A helix that carries acidic and basic side chains close together poses a chemical problem for an antibody, which must replace the water around each charge it covers while also fitting the nonpolar surface between them. The target here, a bacterial DUF4160 domain-containing protein, presented such a helical site beside a short strand, and the binder was an antibody Fv. All structures were computed, and every change in binding described below was a prediction rather than a measurement.

Target sequence: MPTVLRVGPYRFFFYAGDYDEPPHIHVERESRTAKLWHDPVRLERSGGFSRAETQKIGRLVEQHKASLLRSWDEFFND

Starting Fv: VH: EVQLEQSGAELMKPGASVKISCKATGYSVTKRLTEWIKQRPGHSLEWIGEIYAYTGSIYYNEKVKGKVTFTADASSNTAYMQLSSLTSEDSAVYYCARLGIRGDYWGQGTTLTVSS VL: DIELTQSPATLSVTPGDSVSLSCRASQSIKNFLHWYQQKSHESPRLLIKYASTLASGIPSRFSGSGSGTDFTLSINSVETEDFGVYFCQQLYMNTLTFGGGTKLDIK

Here is the predicted structure of the unmutated complex.
């Protein structure tokens, strides 16, 4: 599960088994997790994050959308 | 093997439009990011933008607003960049590229000359 | 936009010399910086990815260091094939930018 990006307390990463899915990103903070689709950016599921925190995570994903897409492309297509 | 082959040099008049092609071999161009880069003689590399046709994601450099349009065609496995309202400032070599962790793949470049 | 400032603009060296090229970002880009070499009439060639990781097929005399805003490309014992222009590129967030380049002249 390579880390793609760290911003504050959040770790952004991929699972190696996700190669057949549309581009997305997993986010964790301690024991809390979320999965978001890349385009459009939207929450797929959350484990333990509040609504306010998932909105913040969504904004971070938007700010890094192109960088995260490049990382997805590099990880699954290289 | 991965290769990017660009269309040939273009000599254009001011105000015209031109479409530069970038044909991919060894992968599906619509399922990977394609970057477009400009280089004027004696200048640095300038990022124009990128297209990920699989999701429809397109980013343009703010400096090229209204100047460029990216497209890609799955059947010909070709990405395109159209430049409009050409001026002498558009004279440059244009590259398409697929940038990656294990290695980059760059087209050979397309020289555009806009002669007033 | 994140700006990259490269220095020096030109560096003239004798083969066998060791050199360092500087790239400074206008804001933190963490380690999201690549280094490219471009020889005359050629497409750019990736040397270093993510500040310090050597790209495949690149000689070990090339190395990169730094994070945040200050980055260095080092060439230990320059060889004649190293002549060309070196660019840094940032890929942080949603845009890409390139530095102005450092020309390495071999005498």
């Amino acid at each position: 599960m390579p880390t793609v990006l760290r911003v504050g307390p959040y770790r952004f990463f991929f699972y190696a088994g996700d190669y057949d899915e549309p581009p997305h990103i997993h986010v964790e903070r301690e024991s809390r997790t979320a999965k978001l689709w890349h385009d459009p950016v939207r929450l797929e599921r959350s484990g333990g994050f509040s609504r306010a925190e998932t909105q913040k995570i969504g904004r971070l994903v938007e700010q890094h959308k192109a960088s995260l897409l490049r990382s997805w492309d590099e990880f699954f297509n290289d | 093997e991965v290769q990017l082959e660009q269309s040939g040099a273009e000599l254009m008049k001011p105000g015209a439009s031109v479409k530069i092609s970038c044909k991919a071999t060894g992968y599906s161009v619509t399922k990977r990011l394609t970057e477009w880069i400009k280089q004027r003689p004696g200048h640095s590399l300038e990022w124009i933008g990128e297209i990920y046709a699989y999701t429809g994601s397109i980013y343009y450099n703010e400096k090229v607003k209204g100047k460029v349009t990216f497209t890609a065609d799955a059947s010909s496995n070709t990405a395109y960049m159209q430049l409009s309202s050409l001026t002498s400032e558009d004279s440059a070599v244009y590259y398409c590229a697929r940038l990656g962790i294990r290695g980059d793949y760059w087209g050979q470049g397309t020289t555009l000359t806009v002669s007033s | 936009d994140i700006e990259l400032t490269q220095s020096p603009a030109t560096l003239s060296v004798t083969p066998g010399d060791s050199v360092s090229l500087s790239c400074r970002a206008s804001q933190s880009i963490k380690n999201f910086l690549h280094w490219y070499q471009q020889k005359s009439h050629e497409s750019p060639r990736l040397l270093i990815k993510y500040a310090s990781t050597l790209a495949s097929g690149i000689p070990s005399r090339f190395s990169g260091s730094g994070s945040g805003t200050d980055f260095t490309l080092s060439i230990n014992s320059v060889e004649t094939e190293d002549f060309g222009v070196y660019f840094c590129q940032q890929l942080y967030m949603n845009t890409l930018t390139f530095g102005g380049g450092t020309k390495l002249d071999i005498k």

Binder residues are prefixed HC (heavy chain) or LC (light chain), and unprefixed residues belong to the target. Numbering runs sequentially along each chain and follows no antibody convention. Each variant was built on, and compared with, the best design so far, called the baseline.

## Variant 1: HC S57N

Computationally, the binder carrying HC S57N bound comparably to the baseline. In CDR-H2, the serine had only grazed D39 and L69, whereas the longer asparagine rested against both. LC K30 also gained a hydrogen bond to the R6 backbone. These additions brought no evident benefit, and the serine was retained.

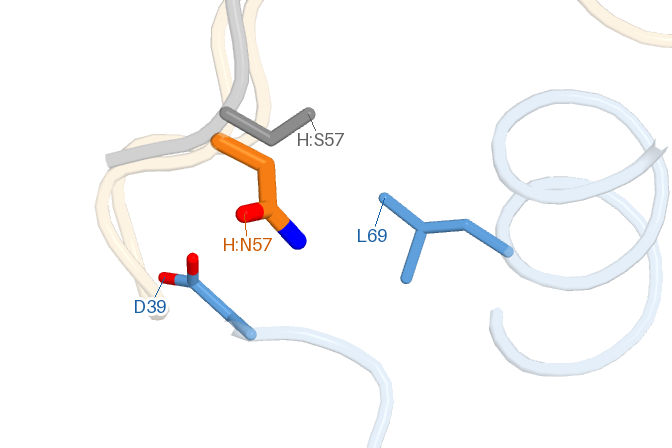
HC S57N beside D39 and L69, with the old side chain in gray, the new one in orange and target residues in blue. Throughout, dashed lines are the polar contacts of just the one model drawn; the text follows the consensus of the predictions, so the two can differ.

## Variant 2: HC R32K, L33Q and Y52V

When HC R32K, L33Q and Y52V were made, the binder was predicted to bind far worse. In CDR-H1, HC R32 had formed salt bridges with D73 and D78, and HC L33 had lain against L69, R70 and D73. In CDR-H2, HC Y52 had covered P23 and L69. The variant could not be placed reliably on the target and was discarded. Losing the guanidinium group, the nonpolar leucine or the ring could each have contributed.

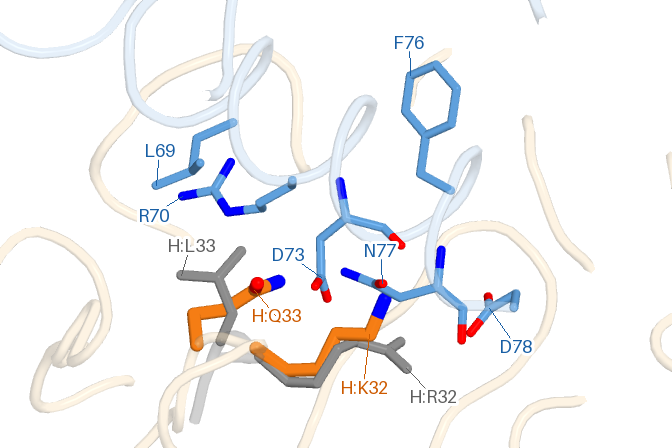
HC R32K and L33Q laid onto the earlier design's pose, near L69, R70, D73, N77 and D78.

## Variant 3: HC L33I, HC I101L and LC K30N

The variant with HC L33I, HC I101L and LC K30N probably bound better, according to the prediction. HC I33 kept the packing against R70 and D73 but released L69. In CDR-H3, HC L101 preserved the contact with E74 and the backbone hydrogen bond to D78, and now also packed against D78. In CDR-L1, LC N30 exchanged contact with L5 for a hydrogen bond to the R6 backbone. Elsewhere, HC Y52 left P23 and hydrogen-bonded to N77, LC Y92 reached L5, and HC T55 lost D39. No single replacement could be credited, and all three entered the baseline.

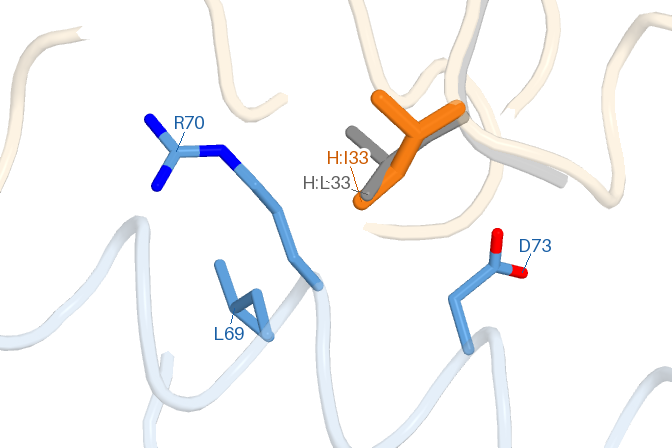
HC L33I beside L69, R70 and D73.

## Variant 4: HC Y52E

With HC Y52E, the binder was predicted to rank far below the baseline. The tyrosine had combined packing on L69 with a hydrogen bond to N77, and no trustworthy pose emerged with glutamate. A carboxylate is a poor partner for leucine and may also have been repelled by nearby D73. The tyrosine stayed.

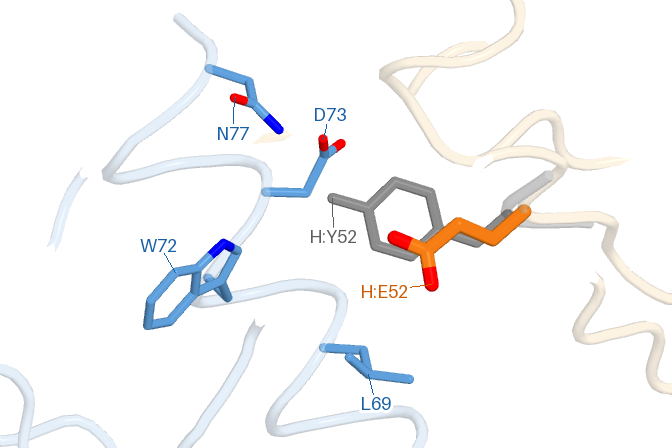
HC Y52E laid onto the earlier design's pose, near L69, W72, D73 and N77.

## Variant 5: LC T95S

Once LC T95S was made, the modelled interaction was essentially preserved. Both threonine and serine at this CDR-L3 position lay at the fringe of R70, so the missing methyl group apparently had little role in binding. The baseline was unchanged.

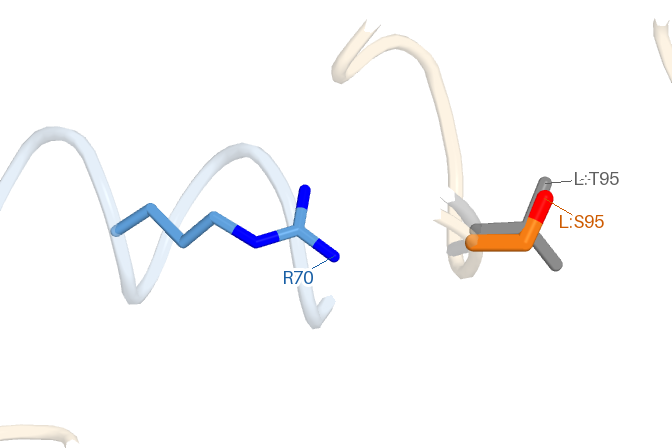
LC T95S beside R70.

## Variant 6: LC L91D

Computationally, the binder carrying LC L91D bound more favorably than the baseline. The CDR-L3 aspartate kept the leucine's backbone hydrogen bonds to S67 and R70 and added packing against R70. Framework residue LC K49 gained a salt bridge with E74, and the LC Y92 backbone gained hydrogen bonds to H64 and S67. The aspartate made no salt bridge with R70 and sat near the like-charged E74, so the benefit may have come from better seating of the surrounding residues. It was carried forward.

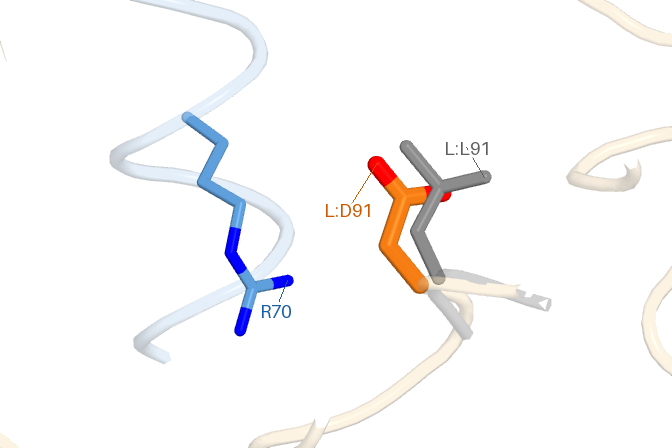
LC L91D beside R70.

## Variant 7: LC F32K

When LC F32K was made, the binder was expected to bind better. The CDR-L1 phenylalanine had rested on L5, whereas the lysine hydrogen-bonded to the V4 backbone and to S71, linking strand and helix. A flexible chain ending in a donor seemed to suit these polar groups better than a ring did. The lysine joined the baseline.

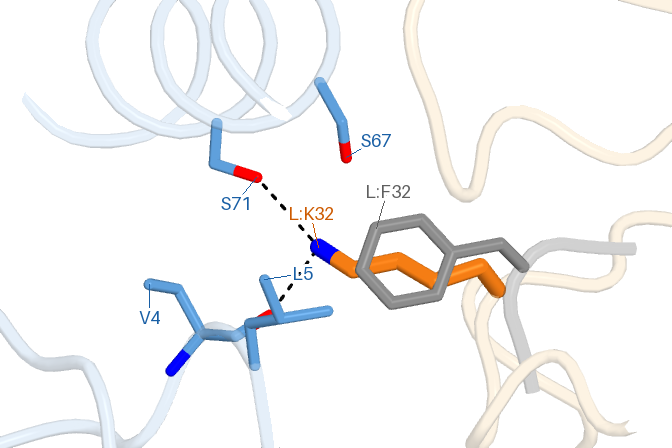
LC F32K among V4, L5, S67 and S71.

## Variant 8: HC I33Y

The HC I33Y variant probably bound worse, as modelled. Tyrosine reached L69 as well as R70 and D73, but the isoleucine's backbone hydrogen bond to D73 disappeared. HC E50 also lost its packing on R70, and HC T55 its packing on P23. The ring may have displaced its neighbors, and isoleucine was retained.

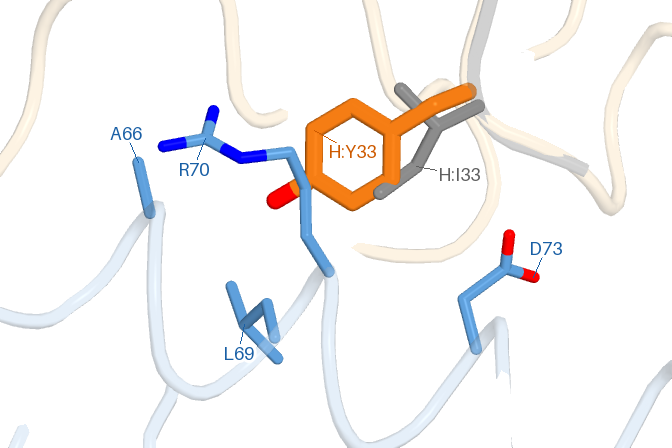
HC I33Y beside A66, L69, R70 and D73.

## Variant 9: HC K31S

With HC K31S, the binder likely ranked alongside the baseline in predicted binding. Neither residue at this CDR-H1 position did more than brush D73 and N77, which suggested that the lysine's charge was too peripheral to matter. The replacement was not adopted.

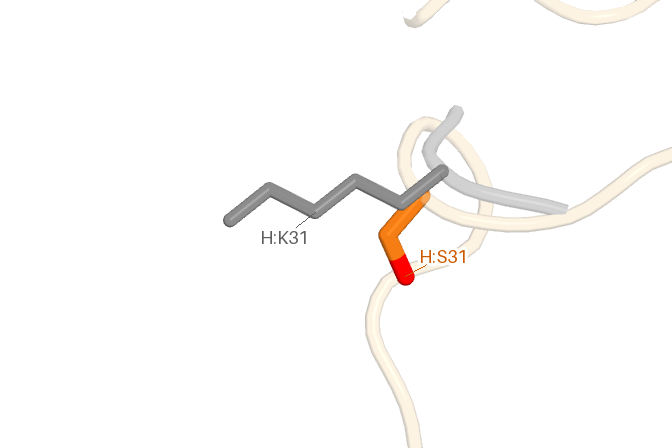
HC K31S, with no target residue close enough to be drawn.

## Variant 10: HC E50W, Y52N and G100Y

Once HC E50W, Y52N and G100Y were made, the predicted interaction was severely undermined. In CDR-H2, HC W50 lay against A66 and L69 but gave up the glutamate's salt bridge with R70, while HC N52 kept no stable contact. In CDR-H3, HC Y100 pressed on R70 and E74, where glycine had scarcely met the target. HC S57 gained a hydrogen bond to D39, but HC R32 and HC I33 loosened their hold on D73, and HC Y59 left A66. New aromatic contacts apparently could not offset the losses, although the individual effects were unresolved. The variant was dropped.

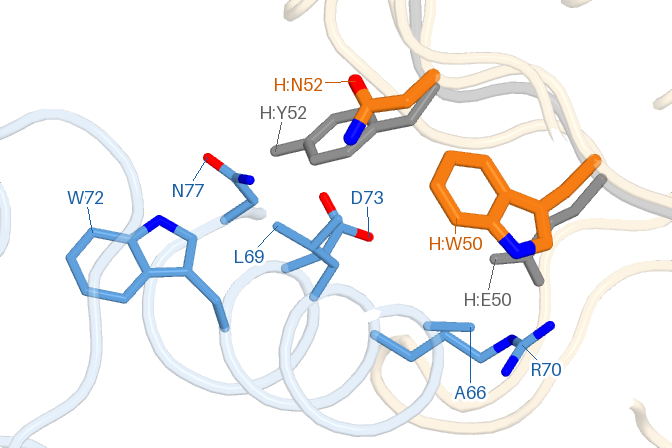
HC E50W and Y52N near A66, L69, R70, D73 and N77.

## Variant 11: HC Y54I

Computationally, the binder carrying HC Y54I bound comparably to the baseline. This CDR-H2 tyrosine had only skimmed P23, and isoleucine made no lasting contact, so there was probably little to lose. The baseline stood.

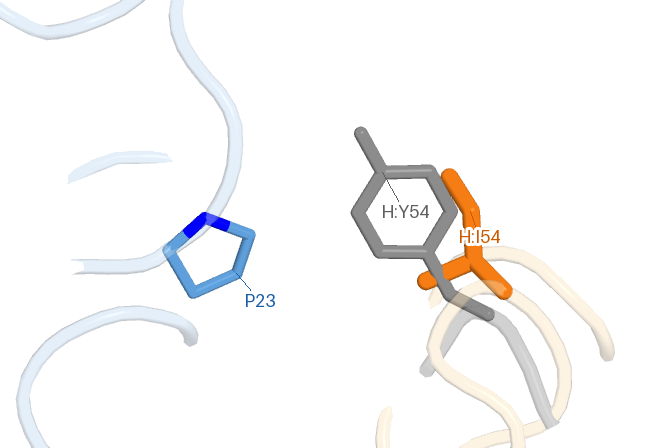
HC Y54I near P23.

## Variant 12: HC I33W

When HC I33W was made, the binder was predicted to bind worse. Like tyrosine, tryptophan added contact with L69 but forfeited the backbone hydrogen bond to D73 and drew HC T55 off P23. HC Y52 also lost its hydrogen bond to N77. Both aromatic replacements thus pointed to limited room at this position, and isoleucine remained.

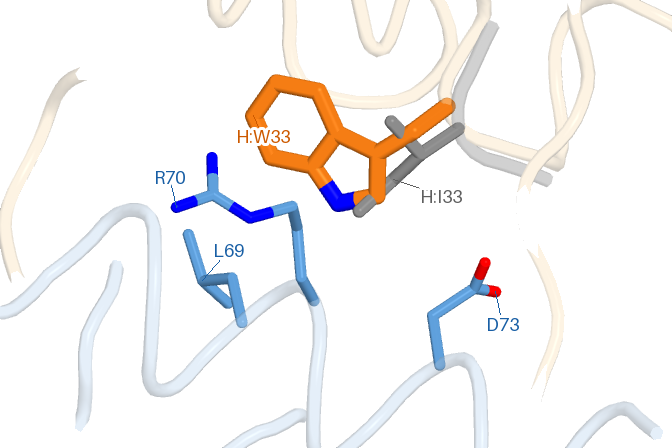
HC I33W beside L69, R70 and D73.

## Variant 13: LC M93S

The LC M93S variant probably bound about equally, by computation. The CDR-L3 serine kept the backbone hydrogen bond to R70 but lost the methionine's packing on Q63 and H64 and its main-chain bond with S67. LC N94 gained contacts with H64 and S67 while releasing E62, and LC K32 reached L5. These shifts may have compensated, and methionine was kept.

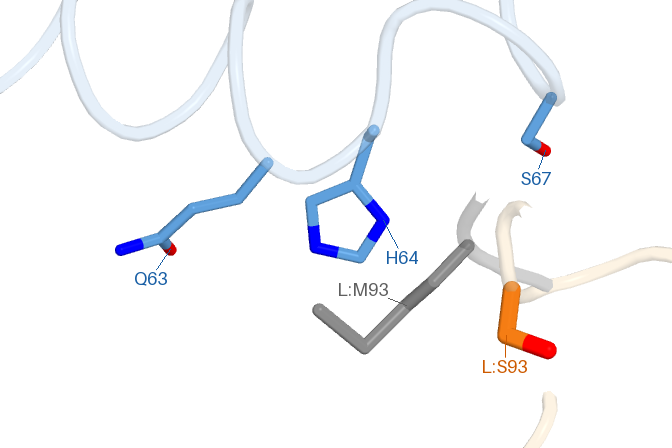
LC M93S beside Q63, H64 and S67.

## Variant 14: HC R32Y, LC Y50F and LC Y92W

With HC R32Y, LC Y50F and LC Y92W, the binder was expected to rank far below the baseline. HC Y32 still engaged N77 but could not reproduce the arginine's salt bridges with D73 and D78. In CDR-L2, LC F50 lacked the hydroxyl that had bonded to E74. In CDR-L3, LC W92 kept the tyrosine's contacts and added V7, while HC K31 and HC L101 made new contacts with N77 and E74, respectively. Leaving the acidic residues with fewer polar partners was a plausible cause, though no replacement was tested alone. None was adopted.

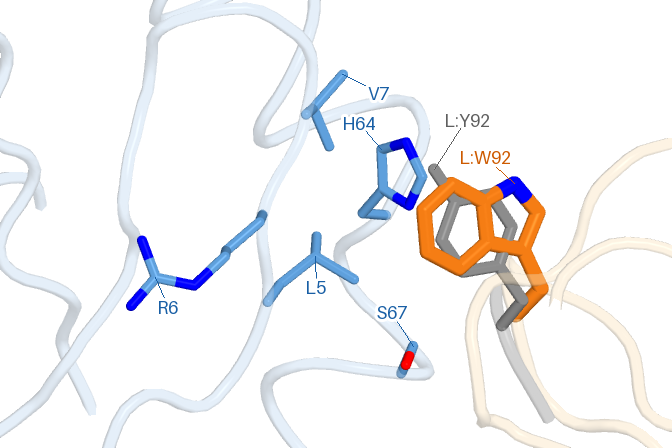
LC Y92W among L5, R6, V7, H64 and S67.

## Variant 15: HC Y54K

Once HC Y54K was made, the computed interaction was largely preserved. Lysine, like isoleucine earlier, lost the marginal contact with P23 and found no steady partner. The position appeared indifferent to these very different side chains, and tyrosine stayed.

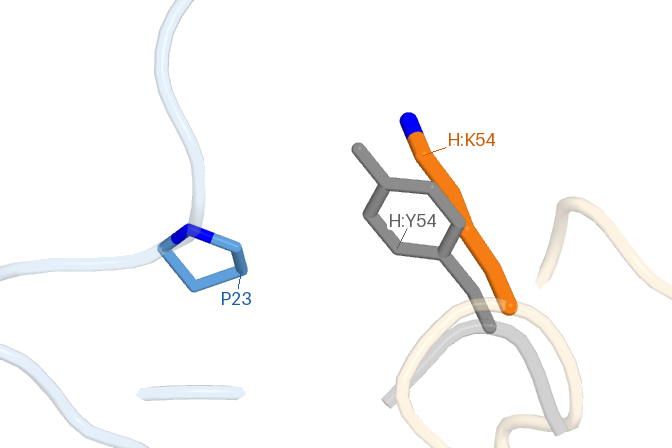
HC Y54K near P23.

## Variant 16: HC L101F

Computationally, the binder carrying HC L101F bound much like the baseline. By this stage, the leucine engaged the target through its backbone hydrogen bond to D78. Phenylalanine kept that bond, and both it and LC Y50 gained packing on E74. Nonpolar contact with an acidic side chain seemed to offer little, and leucine was retained.

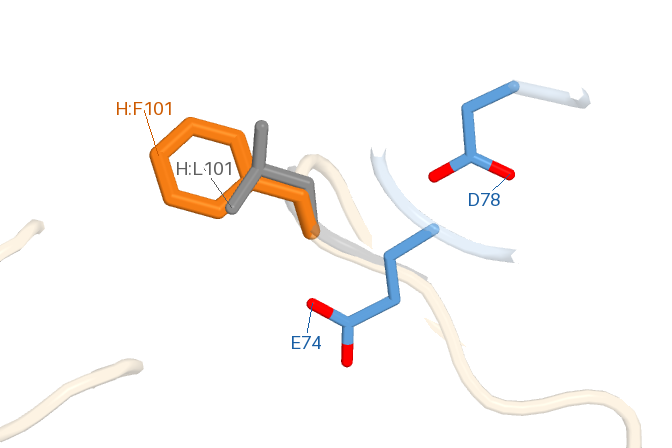
HC L101F beside E74 and D78.

## Variant 17: LC L96K

When LC L96K was made, the binder was predicted to bind about equally well. The CDR-L3 lysine packed against R70 as leucine had, but brought a like charge close to it. The contacts did not explain why this was tolerated. The baseline was unchanged.

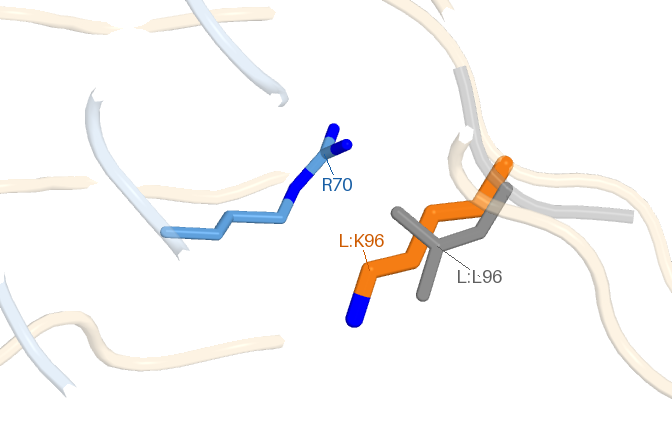
LC L96K beside R70.

## The final design

The best design overall was variant 7, which combined HC L33I and I101L with LC K30N, F32K and L91D. It was predicted to bind far better than the starting Fv, with moderate confidence in the modelled interface.

Final Fv: VH: EVQLEQSGAELMKPGASVKISCKATGYSVTKRITEWIKQRPGHSLEWIGEIYAYTGSIYYNEKVKGKVTFTADASSNTAYMQLSSLTSEDSAVYYCARLGLRGDYWGQGTTLTVSS VL: DIELTQSPATLSVTPGDSVSLSCRASQSINNKLHWYQQKSHESPRLLIKYASTLASGIPSRFSGSGSGTDFTLSINSVETEDFGVYFCQQDYMNTLTFGGGTKLDIK

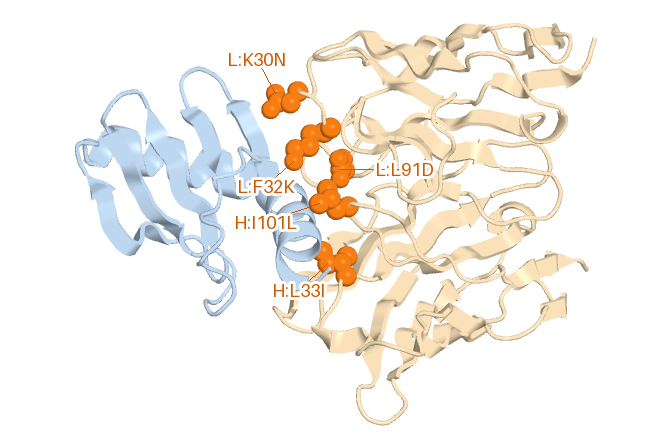
The whole final complex, with the target in pale blue, the binder in pale orange and side chains that differ from the start as orange spheres.

## What the predictions favored

The favored design matched the charges along the helix. Acidic HC E35 and E50 paired with R70, basic HC R32 and R98 engaged the D73 and D78 patch, and LC K49 and the LC Y50 hydroxyl met E74. Support for these pairings came from the modelled contacts and combined replacements only.

The predictions also favored tyrosine at HC 52, serving both L69 and N77, and a compact aliphatic residue at HC 33. On the light chain, they preferred lysine to phenylalanine at LC 32 and aspartate to leucine at LC 91, with CDR-L3 hydrogen-bonded along the helix, largely through backbone groups. HC 31, 54, 57 and 101 and LC 93, 95 and 96 tolerated the single replacements tried, without gain.

The changes to avoid, on these predictions, were large rings at HC 33, an acid at HC 52, and combinations that gave up salt bridges or hydrogen bonds for additional aromatic packing.